# Mutations in a minibinder against Plasmodium tubulin-specific chaperone A

Target sequence: MEYMALELKLLKINHGAVRRLLKELIFYEEEEKELRSKLNTLKDENKGENEIKRAKDILEETVKVVPHINSSLQKSLKKLYETVYEKFPDILEINDKKVGISKKCTEEELKELFKTNYEEFRNEINIINQTLENVFLHIKDATLPSSKKSVISEPVLYQMEECIDI

Starting sequence of the binder: MKKKLTKKEAKKLVEKISFLLDEMIDAFDEKNIEKVRDIEFEMFQLFEILSSSGASSKFIKQMFRLFRVQDALVASLQ

Predicted structure:
């Protein structure tokens, strides 16, 4: 493809998967904290056993999801690194978990290779490194369950308009 | 500082996501993995705009679940 367009597109897609899974991991980690706080409040207020059990059940479902998200995030991170190695040989390199321009590639060579896509490429690398920094703050806290659950259901978009409150 | 979307603007983005979901289903039926991944990426870009503009937790959870289903579908095509 002209000007590395296919390679840059694939890099963006694989980087986007990492960003999405990181955002999901952070979201559910925060939800877990909130649910634990709500459960403790219910216990302190001596709410009924059914209310406490329901809160425990909801918390358990969230706790079960986090290891699966973390596993998916680690797989997507591996795929991102593979994309760098396989599609950007002698252009990009991985040093200390960050993506950088290869020492084998001059700035002039980069501009000739990417031409009109050069600025987009450099911006993507910068954003990838921001993502990677955040990933490595979270990745080591995950524990994988011994089994997987897979649920496929109807698309969830049929009522999403009412969920947006701006 | 992020600019908050109007309700009209947010509704248009949600409608676009719904349209992309229909296209995703067609692409999956055609076993076109690359198109499914392209559509997923576009849906995520719209989701990022909506989530940063104050989307509800319910909407955010629904989108995360949708992306999980999409990942499973892509894996099944391999």
């Amino acid at each position: 493809m002209e000007y590395m367009a296919l390679e840059l597109k694939l890099l963006k897609i694989n980087h986007g998967a990492v960003r999405r899974l990181l955002k999901e991991l952070i979201f559910y980690e925060e939800e877990e904290k909130e649910l634990r706080s709500k459960l403790n409040t219910l216990k302190d207020e001596n709410k009924g056993e059914n209310e406490i059990k329901r809160a425990k059940d909801i918390l358990e479902e969230t706790v079960k999801v986090v290891p699966h998200i973390n596993s998916s995030l680690q797989k997507s991170l591996k795929k991102l690194y593979e994309t760098v190695y396989e599609k950007f040989p002698d252009i990009l390199e991985i040093n200390d978990k960050k993506v950088g321009i290869s020492k084998k590639c001059t700035e002039e060579e980069l501009k000739e290779l990417f031409k009109t896509n050069y600025e987009e490429f450099r911006n993507e690398i910068n954003i990838i490194n921001q993502t990677l920094e955040n990933v490595f703050l979270h990745i080591k806290d995950a524990t994988l369950p011994s089994s997987k659950k897979s649920v496929i259901s109807e698309p969830v978009l049929y009522q999403m308009e009412e969920c947006i409150d701006i | 500082m992020k600019k908050k979307l109007t309700k009209k603007e947010a509704k248009k983005l949600v409608e676009k996501i719904s349209f992309l979901l229909d296209e995703m289903i067609d692409a999956f039926d055609e076993k076109n993995i690359e198109k499914v991944r392209d559509i997923e990426f576009e849906m995520f870009q719209l989701f990022e705009i909506l989530s940063s503009s104050g989307a509800s937790s319910k909407f955010i959870k629904q989108m995360f679940r949708l992306f999980r289903v999409q990942d499973a579908l892509v894996a099944s095509l391999q």

All structures and binding outcomes described here are computed predictions, and none has been tested by experiment.

## F47L

Binder F47, in helix 2, rests against target K23. F47L is evaluated for its effect on binding, and the prediction is strongly unfavorable, so the starting design remains the current lead. The mutant cannot be placed reliably on the target. Leucine may be too small to replace the ring's broad contact with the lysine's hydrocarbon stem.

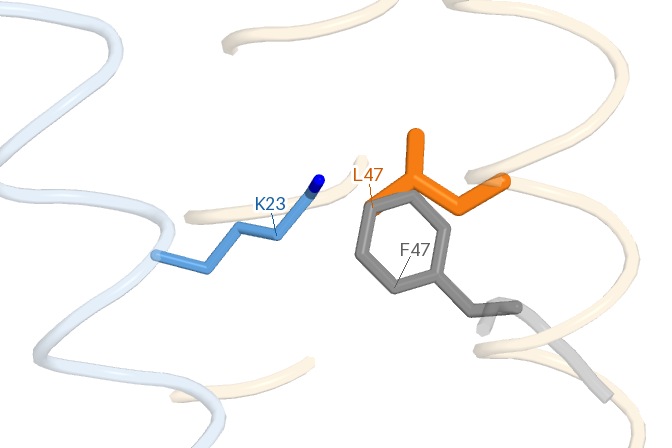
F47L beside target K23, with the old side chain in gray, the new one in orange and target residues in blue. Here and below, any dashes link polar atoms that lie close in one sampled model; some don't hold up in repeat predictions, and the text doesn't count them.

## L5V/D38Y/E48K/R65Y

In helix 2, binder D38 and E48 form salt bridges with target K9 and R19, respectively, while binder L5 (in a loop) and R65 (helix 3) make no lasting contact. According to the structural model, this combination greatly decreases binding. No dependable complex emerges. Removing both acids and placing a lysine opposite an arginine is a plausible cause, although no mutation is isolated.

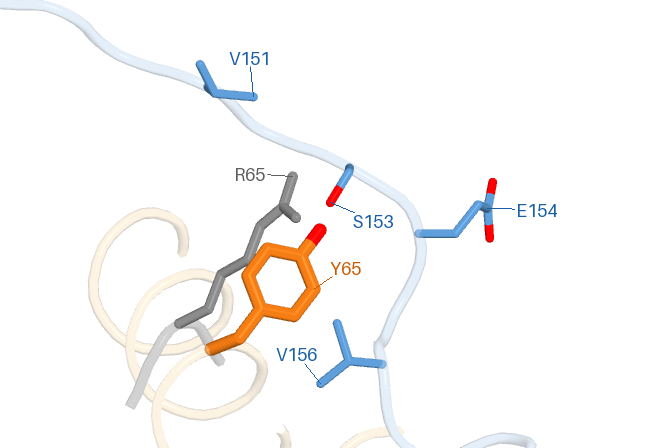
R65Y superposed near target V151, S153, E154 and V156.

## E40Y/K61M

Binder E40, in helix 2, pairs with target R20. Binder K61, in helix 3, lies against target F27 and pairs with target E31. The mutant is predicted to associate far less readily than the current lead. Its position is uncertain, and either lost charge pair, or the bulk of tyrosine, could be responsible.

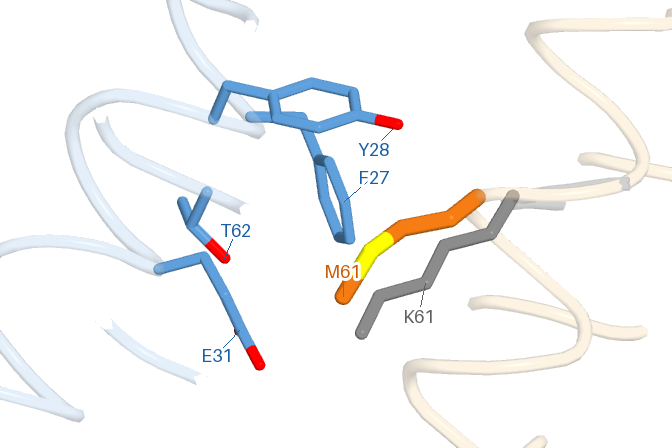
K61M with target F27, Y28, E31 and T62.

## F64Y/R68K

In helix 3, binder F64 sits among target K23, E24, F27 and Y28, and binder R68 forms a salt bridge with target E24. On prediction, this mutant may well bind much less tightly than the current lead. It has no well-defined binding mode. Both mutations are conservative, but an added hydroxyl or a shorter cation might disturb their shared surroundings.

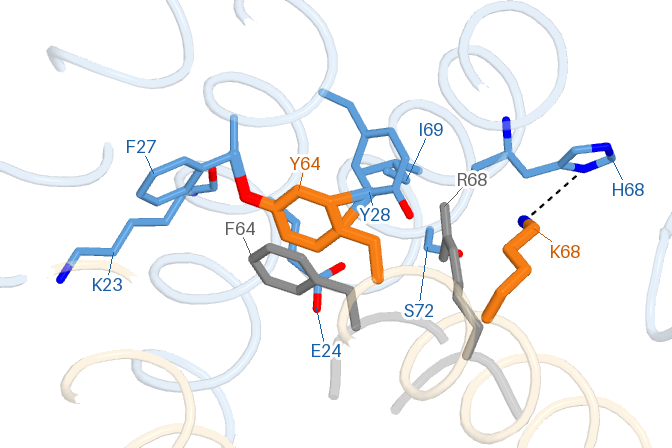
F64Y/R68K with target K23, E24, F27, Y28 and neighboring residues.

## L66K/D71L

Binder L66 only grazes target V156, whereas binder D71, also in helix 3, forms a salt bridge with target R20. In silico, L66K/D71L should sharply lower affinity. The model settles on no reliable arrangement. Leucine cannot balance the arginine's charge, and lysine may suit the nonpolar target loop poorly, but these effects cannot be separated.

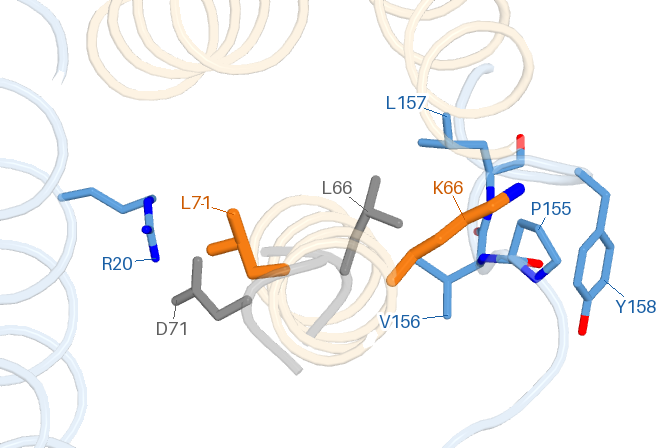
L66K/D71L superposed near target R20 and P155 to Y158.

## F67N

The ring of binder F67, in helix 3, lies against target R20. The predicted effect of F67N on binding is unfavorable. Asparagine hydrogen-bonds to the same arginine, but the binder adopts a different pose. A small polar group seems a poor substitute for a flat surface against which the arginine can rest.

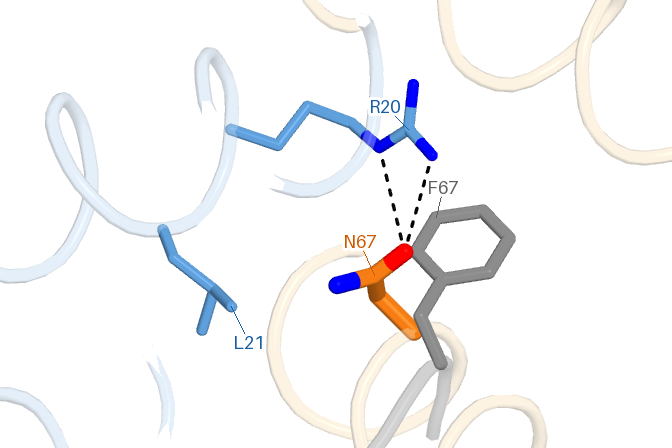
F67N in superposition, with target R20 and L21.

## E48A

Binder E48 forms the helix 2 salt bridge with target R19. According to the model, E48A greatly decreases binding. No convincing complex is found. Since this mutation stands alone, it suggests that the charge pair matters, and that its loss could have been enough to undermine the earlier mutant containing E48K.

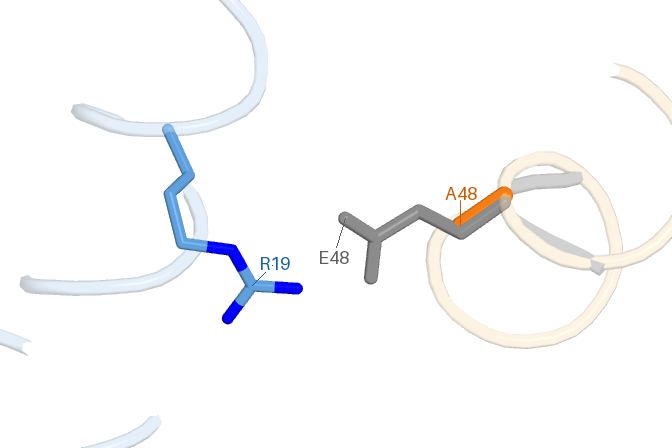
E48A superposed beside target R19.

## F67Q

Glutamine replaces binder F67, the ring lying against target R20. This mutant is expected to associate less readily than the current lead. Q67 both touches and hydrogen-bonds to the arginine, yet the pose again differs. Even a longer amide apparently cannot hold the arrangement that phenylalanine supports.

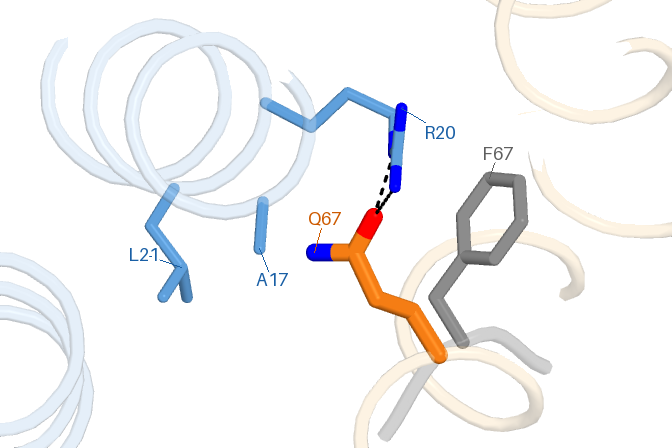
F67Q with target A17, R20 and L21.

## E40K/K58M

Binder E40 pairs with target R20, while binder K58, in helix 3, has no persistent target contact. The modelled mutant may well bind much less tightly than the current lead. Its placement is unresolved. Repulsion between the new lysine and the arginine is a likely reason, although K58M may contribute.

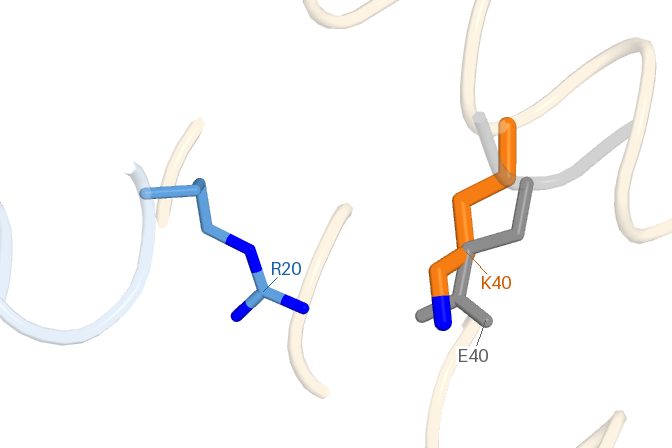
E40K beside target R20.

## E40W

Tryptophan alone replaces binder E40, the salt-bridge partner of target R20. In silico, E40W should lower affinity considerably. The mutant finds no trustworthy pose. The cause could be the lost charge, or crowding of an arginine already flanked by binder F44 and F67.

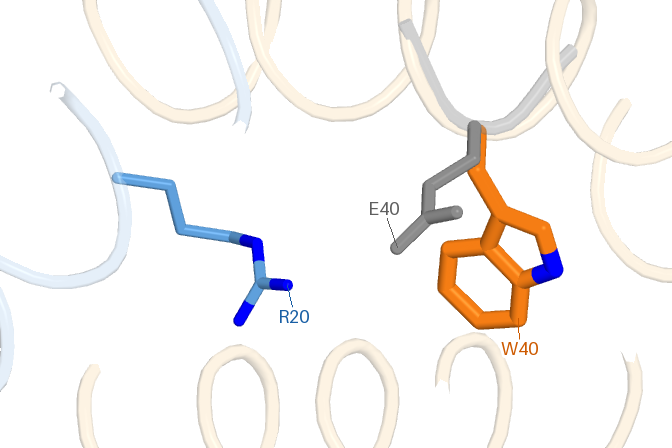
E40W beside target R20.

## I25K

Binder I25, in helix 1, makes no consistent contact with the target. The prediction for its effect on binding is favorable, and I25K becomes the current lead. The lysine forms a salt bridge with target E154, in a loop near the C terminus. This added attachment probably outweighs an accompanying close approach between the like charges of binder R37 and target K79.

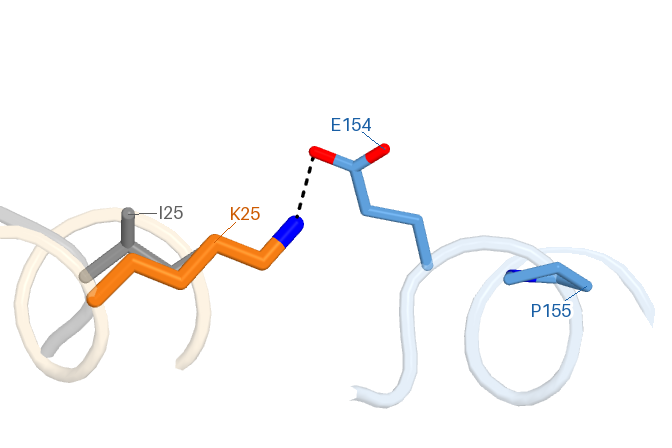
I25K with target E154 and P155.

## M63F/F67E

In helix 3, binder M63 contacts target M160 and binder F67 contacts target R20. According to the structural model, M63F/F67E greatly decreases binding. The pose changes, and F63 merely brushes target R20 in place of the former methionine contact. E67 forms a salt bridge with that arginine but also lies near the acidic target E24. This repulsion and the lost nonpolar contacts may together outweigh the new pair.

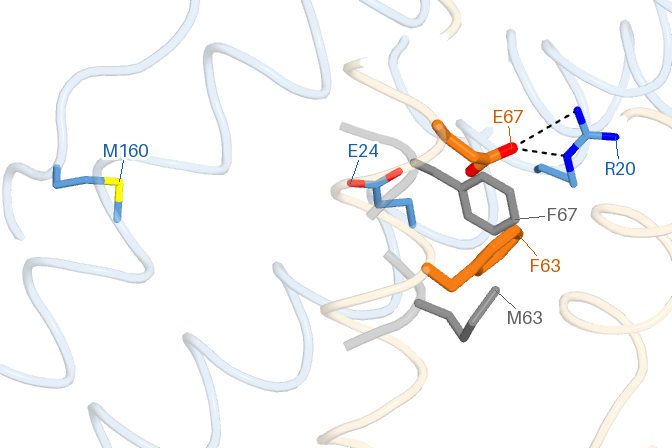
M63F/F67E with target R20, E24 and M160.

## S18K/F44Y/S57A/F64Y

Binder S18, in helix 1, lightly touches target L157 and E161, and binder S57, in helix 3, grazes target F27. Binder F44 lies against target R19, R20 and K23, and binder F64 against target K23, E24, F27 and Y28. The mutant is predicted to associate more readily than the current lead and replaces it, retaining I25K.

K18 now reaches target I164, while A57 still only grazes target F27. Y44 keeps target R20, Y64 keeps target E24, F27 and Y28, and binder F41 loses contact with target G16. The lysine's longer reach may help, but no mutation can be credited individually. Tyrosine at 64 is evidently acceptable here, so the F64Y/R68K result may reflect R68K or the different background.

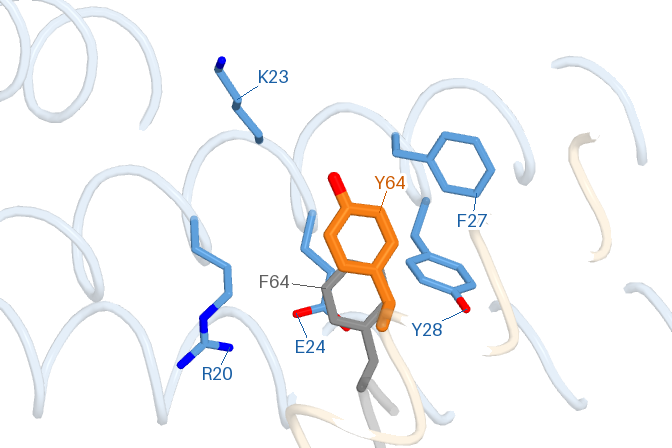
F64Y with target R20, K23, E24, F27 and Y28.

## L21R/F41Y/Q62K/R68A

Binder L21 (helix 1) contacts target L157 and E161, and binder F41 (helix 2) contacts target K12 and I13. In helix 3, binder Q62 hydrogen-bonds to the backbone of target C163 and D165, and binder R68 pairs with target E24. On prediction, this mutant may well bind about as tightly as the current lead, which is kept.

R21 meets target I164, Y41 adds target G16, K62 touches target C163, and A68 touches target Y28. Binder R65 gains a backbone hydrogen bond with target Y28, while binder E48 loses a salt bridge with target K23. Gains and losses may cancel, and the R68 salt bridge appears dispensable in this setting.

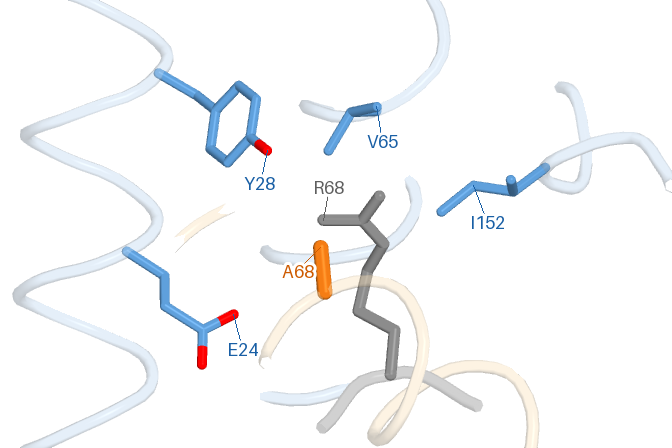
R68A with target E24, Y28, V65 and I152.

## S56E/I60V/F67L/L73A

Binder S56, in a loop, has no stable contact, while binder I60, F67 and L73 in helix 3 touch target F27, R20 and L157, respectively. In silico, these mutations should lower affinity markedly. V60 and L67 keep their partners, but E56 and A73 contact nothing consistently. The pose shifts, and binder R37, D38 and F41 lose contacts with target N14, K9 and I13. The smaller helix 3 side chains may reseat the binder at the expense of helix 2.

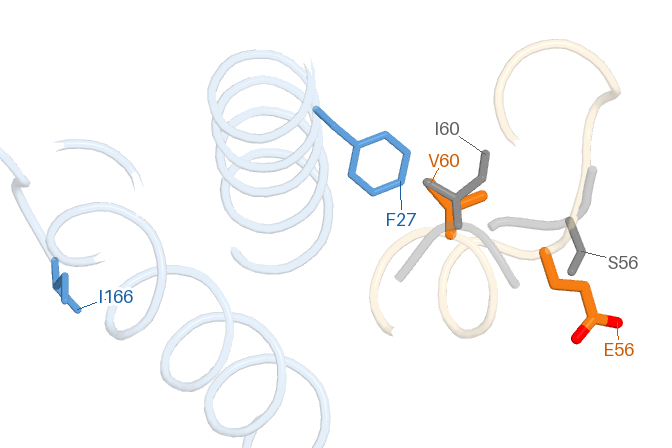
S56E/I60V with target F27 and I166.

## F19I/E40Q

Binder F19, in helix 1, makes no sustained target contact, and binder E40 pairs with target R20. The predicted effect on binding is favorable, and both mutations are carried into the current lead. I19 stays clear of the target, Q40 only skims target R20, and binder V69 loses contact with target L157. These contacts do not explain the gain. They do show that a charge at 40 is unnecessary in this background, perhaps because glutamine keeps glutamate's shape without the bulk of tyrosine or tryptophan or the positive charge of lysine.

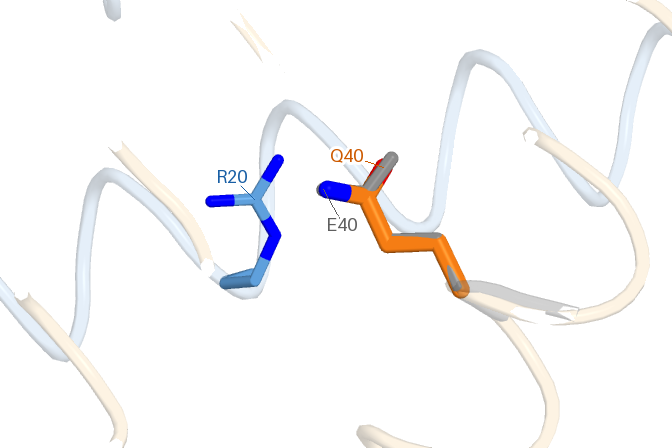
E40Q beside target R20.

## R37I/Y44L/K61F/F67W

Binder R37, in helix 2, touches target I13 and hydrogen-bonds to target N14, although it lies near target K79. Binder Y44 and F67 flank target R20, and binder K61 contacts target F27 and Y28 and pairs with target E31. According to the model, the combination greatly decreases binding.

The pose shifts, with I37 against target L6 and L10, F61 against target E24, F27 and Y28, and W67 still on target R20. L44 makes only glancing contacts, and binder K18, F59 and I60 lose target E161, I164 and F27. The new nonpolar contacts apparently fail to replace the polar interactions that may keep the helices in register.

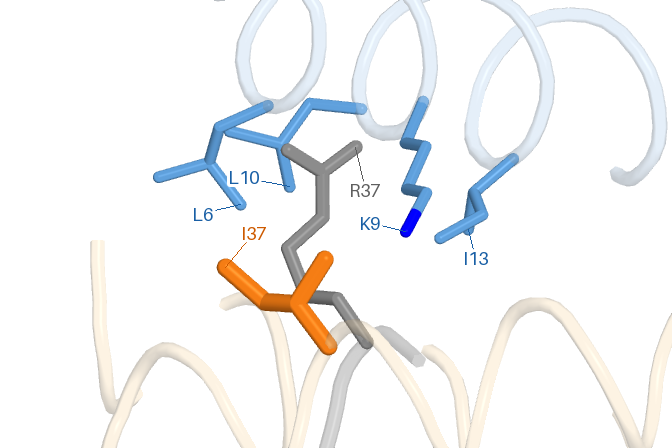
R37I in superposition, with target L6, K9, L10 and I13.

## The final design and the target's preferences

The best design carries S18K/F19I/I25K/E40Q/F44Y/S57A/F64Y. It is predicted to bind far better than the starting design, with a confidently modelled interface.

Final sequence: MKKKLTKKEAKKLVEKIKILLDEMKDAFDEKNIEKVRDIQFEMYQLFEILSSSGASAKFIKQMYRLFRVQDALVASLQ

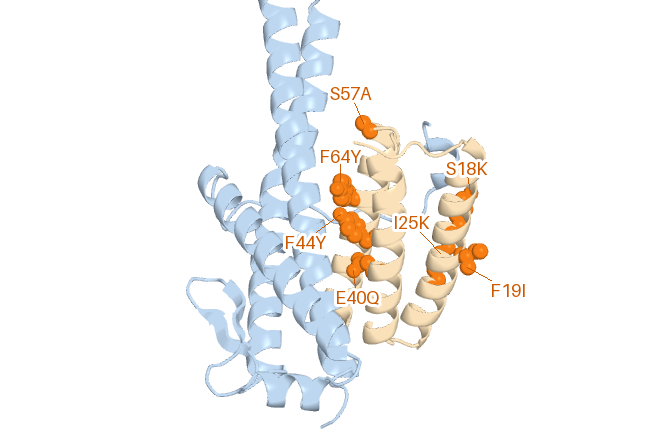
The final complex, with the target in pale blue, the binder in pale orange and mutated side chains as orange spheres.

The predictions favor a binder that meets the basic stretch of the target helix with acids and aromatic rings. Binder D38 pairs with target K9, E48 with target R19 and K23, and D71 with target R20. Of these, only E48 is supported by a single mutation. Binder Y44 and F67 flank target R20, and every mutant replacing F67 fares worse. Phenylalanine is also preferred to leucine at 47, although it makes no steady contact in the final model.

Elsewhere on that helix, binder R37 and F41 cover target I13, while binder I60, K61 and aromatic Y64 gather around target F27. Binder K61 and the seemingly more replaceable R68 supply positive charges for target E31 and E24. The target's C-terminal segment takes nonpolar side chains, with binder I17, M63 and L66 at M160 and binder V14 and F59 at I164. Lysine at binder position 25 is favored as well, although in the final model it is binder R65 that pairs with target E154.

The predictions argue against removing the acid at 48, placing a bulky or positive residue at 40, exchanging the ring at 67 for a polar group, and shrinking several helix 3 side chains at once. A new hydrogen bond or salt bridge appears to offer little when it comes at the cost of the binder's pose.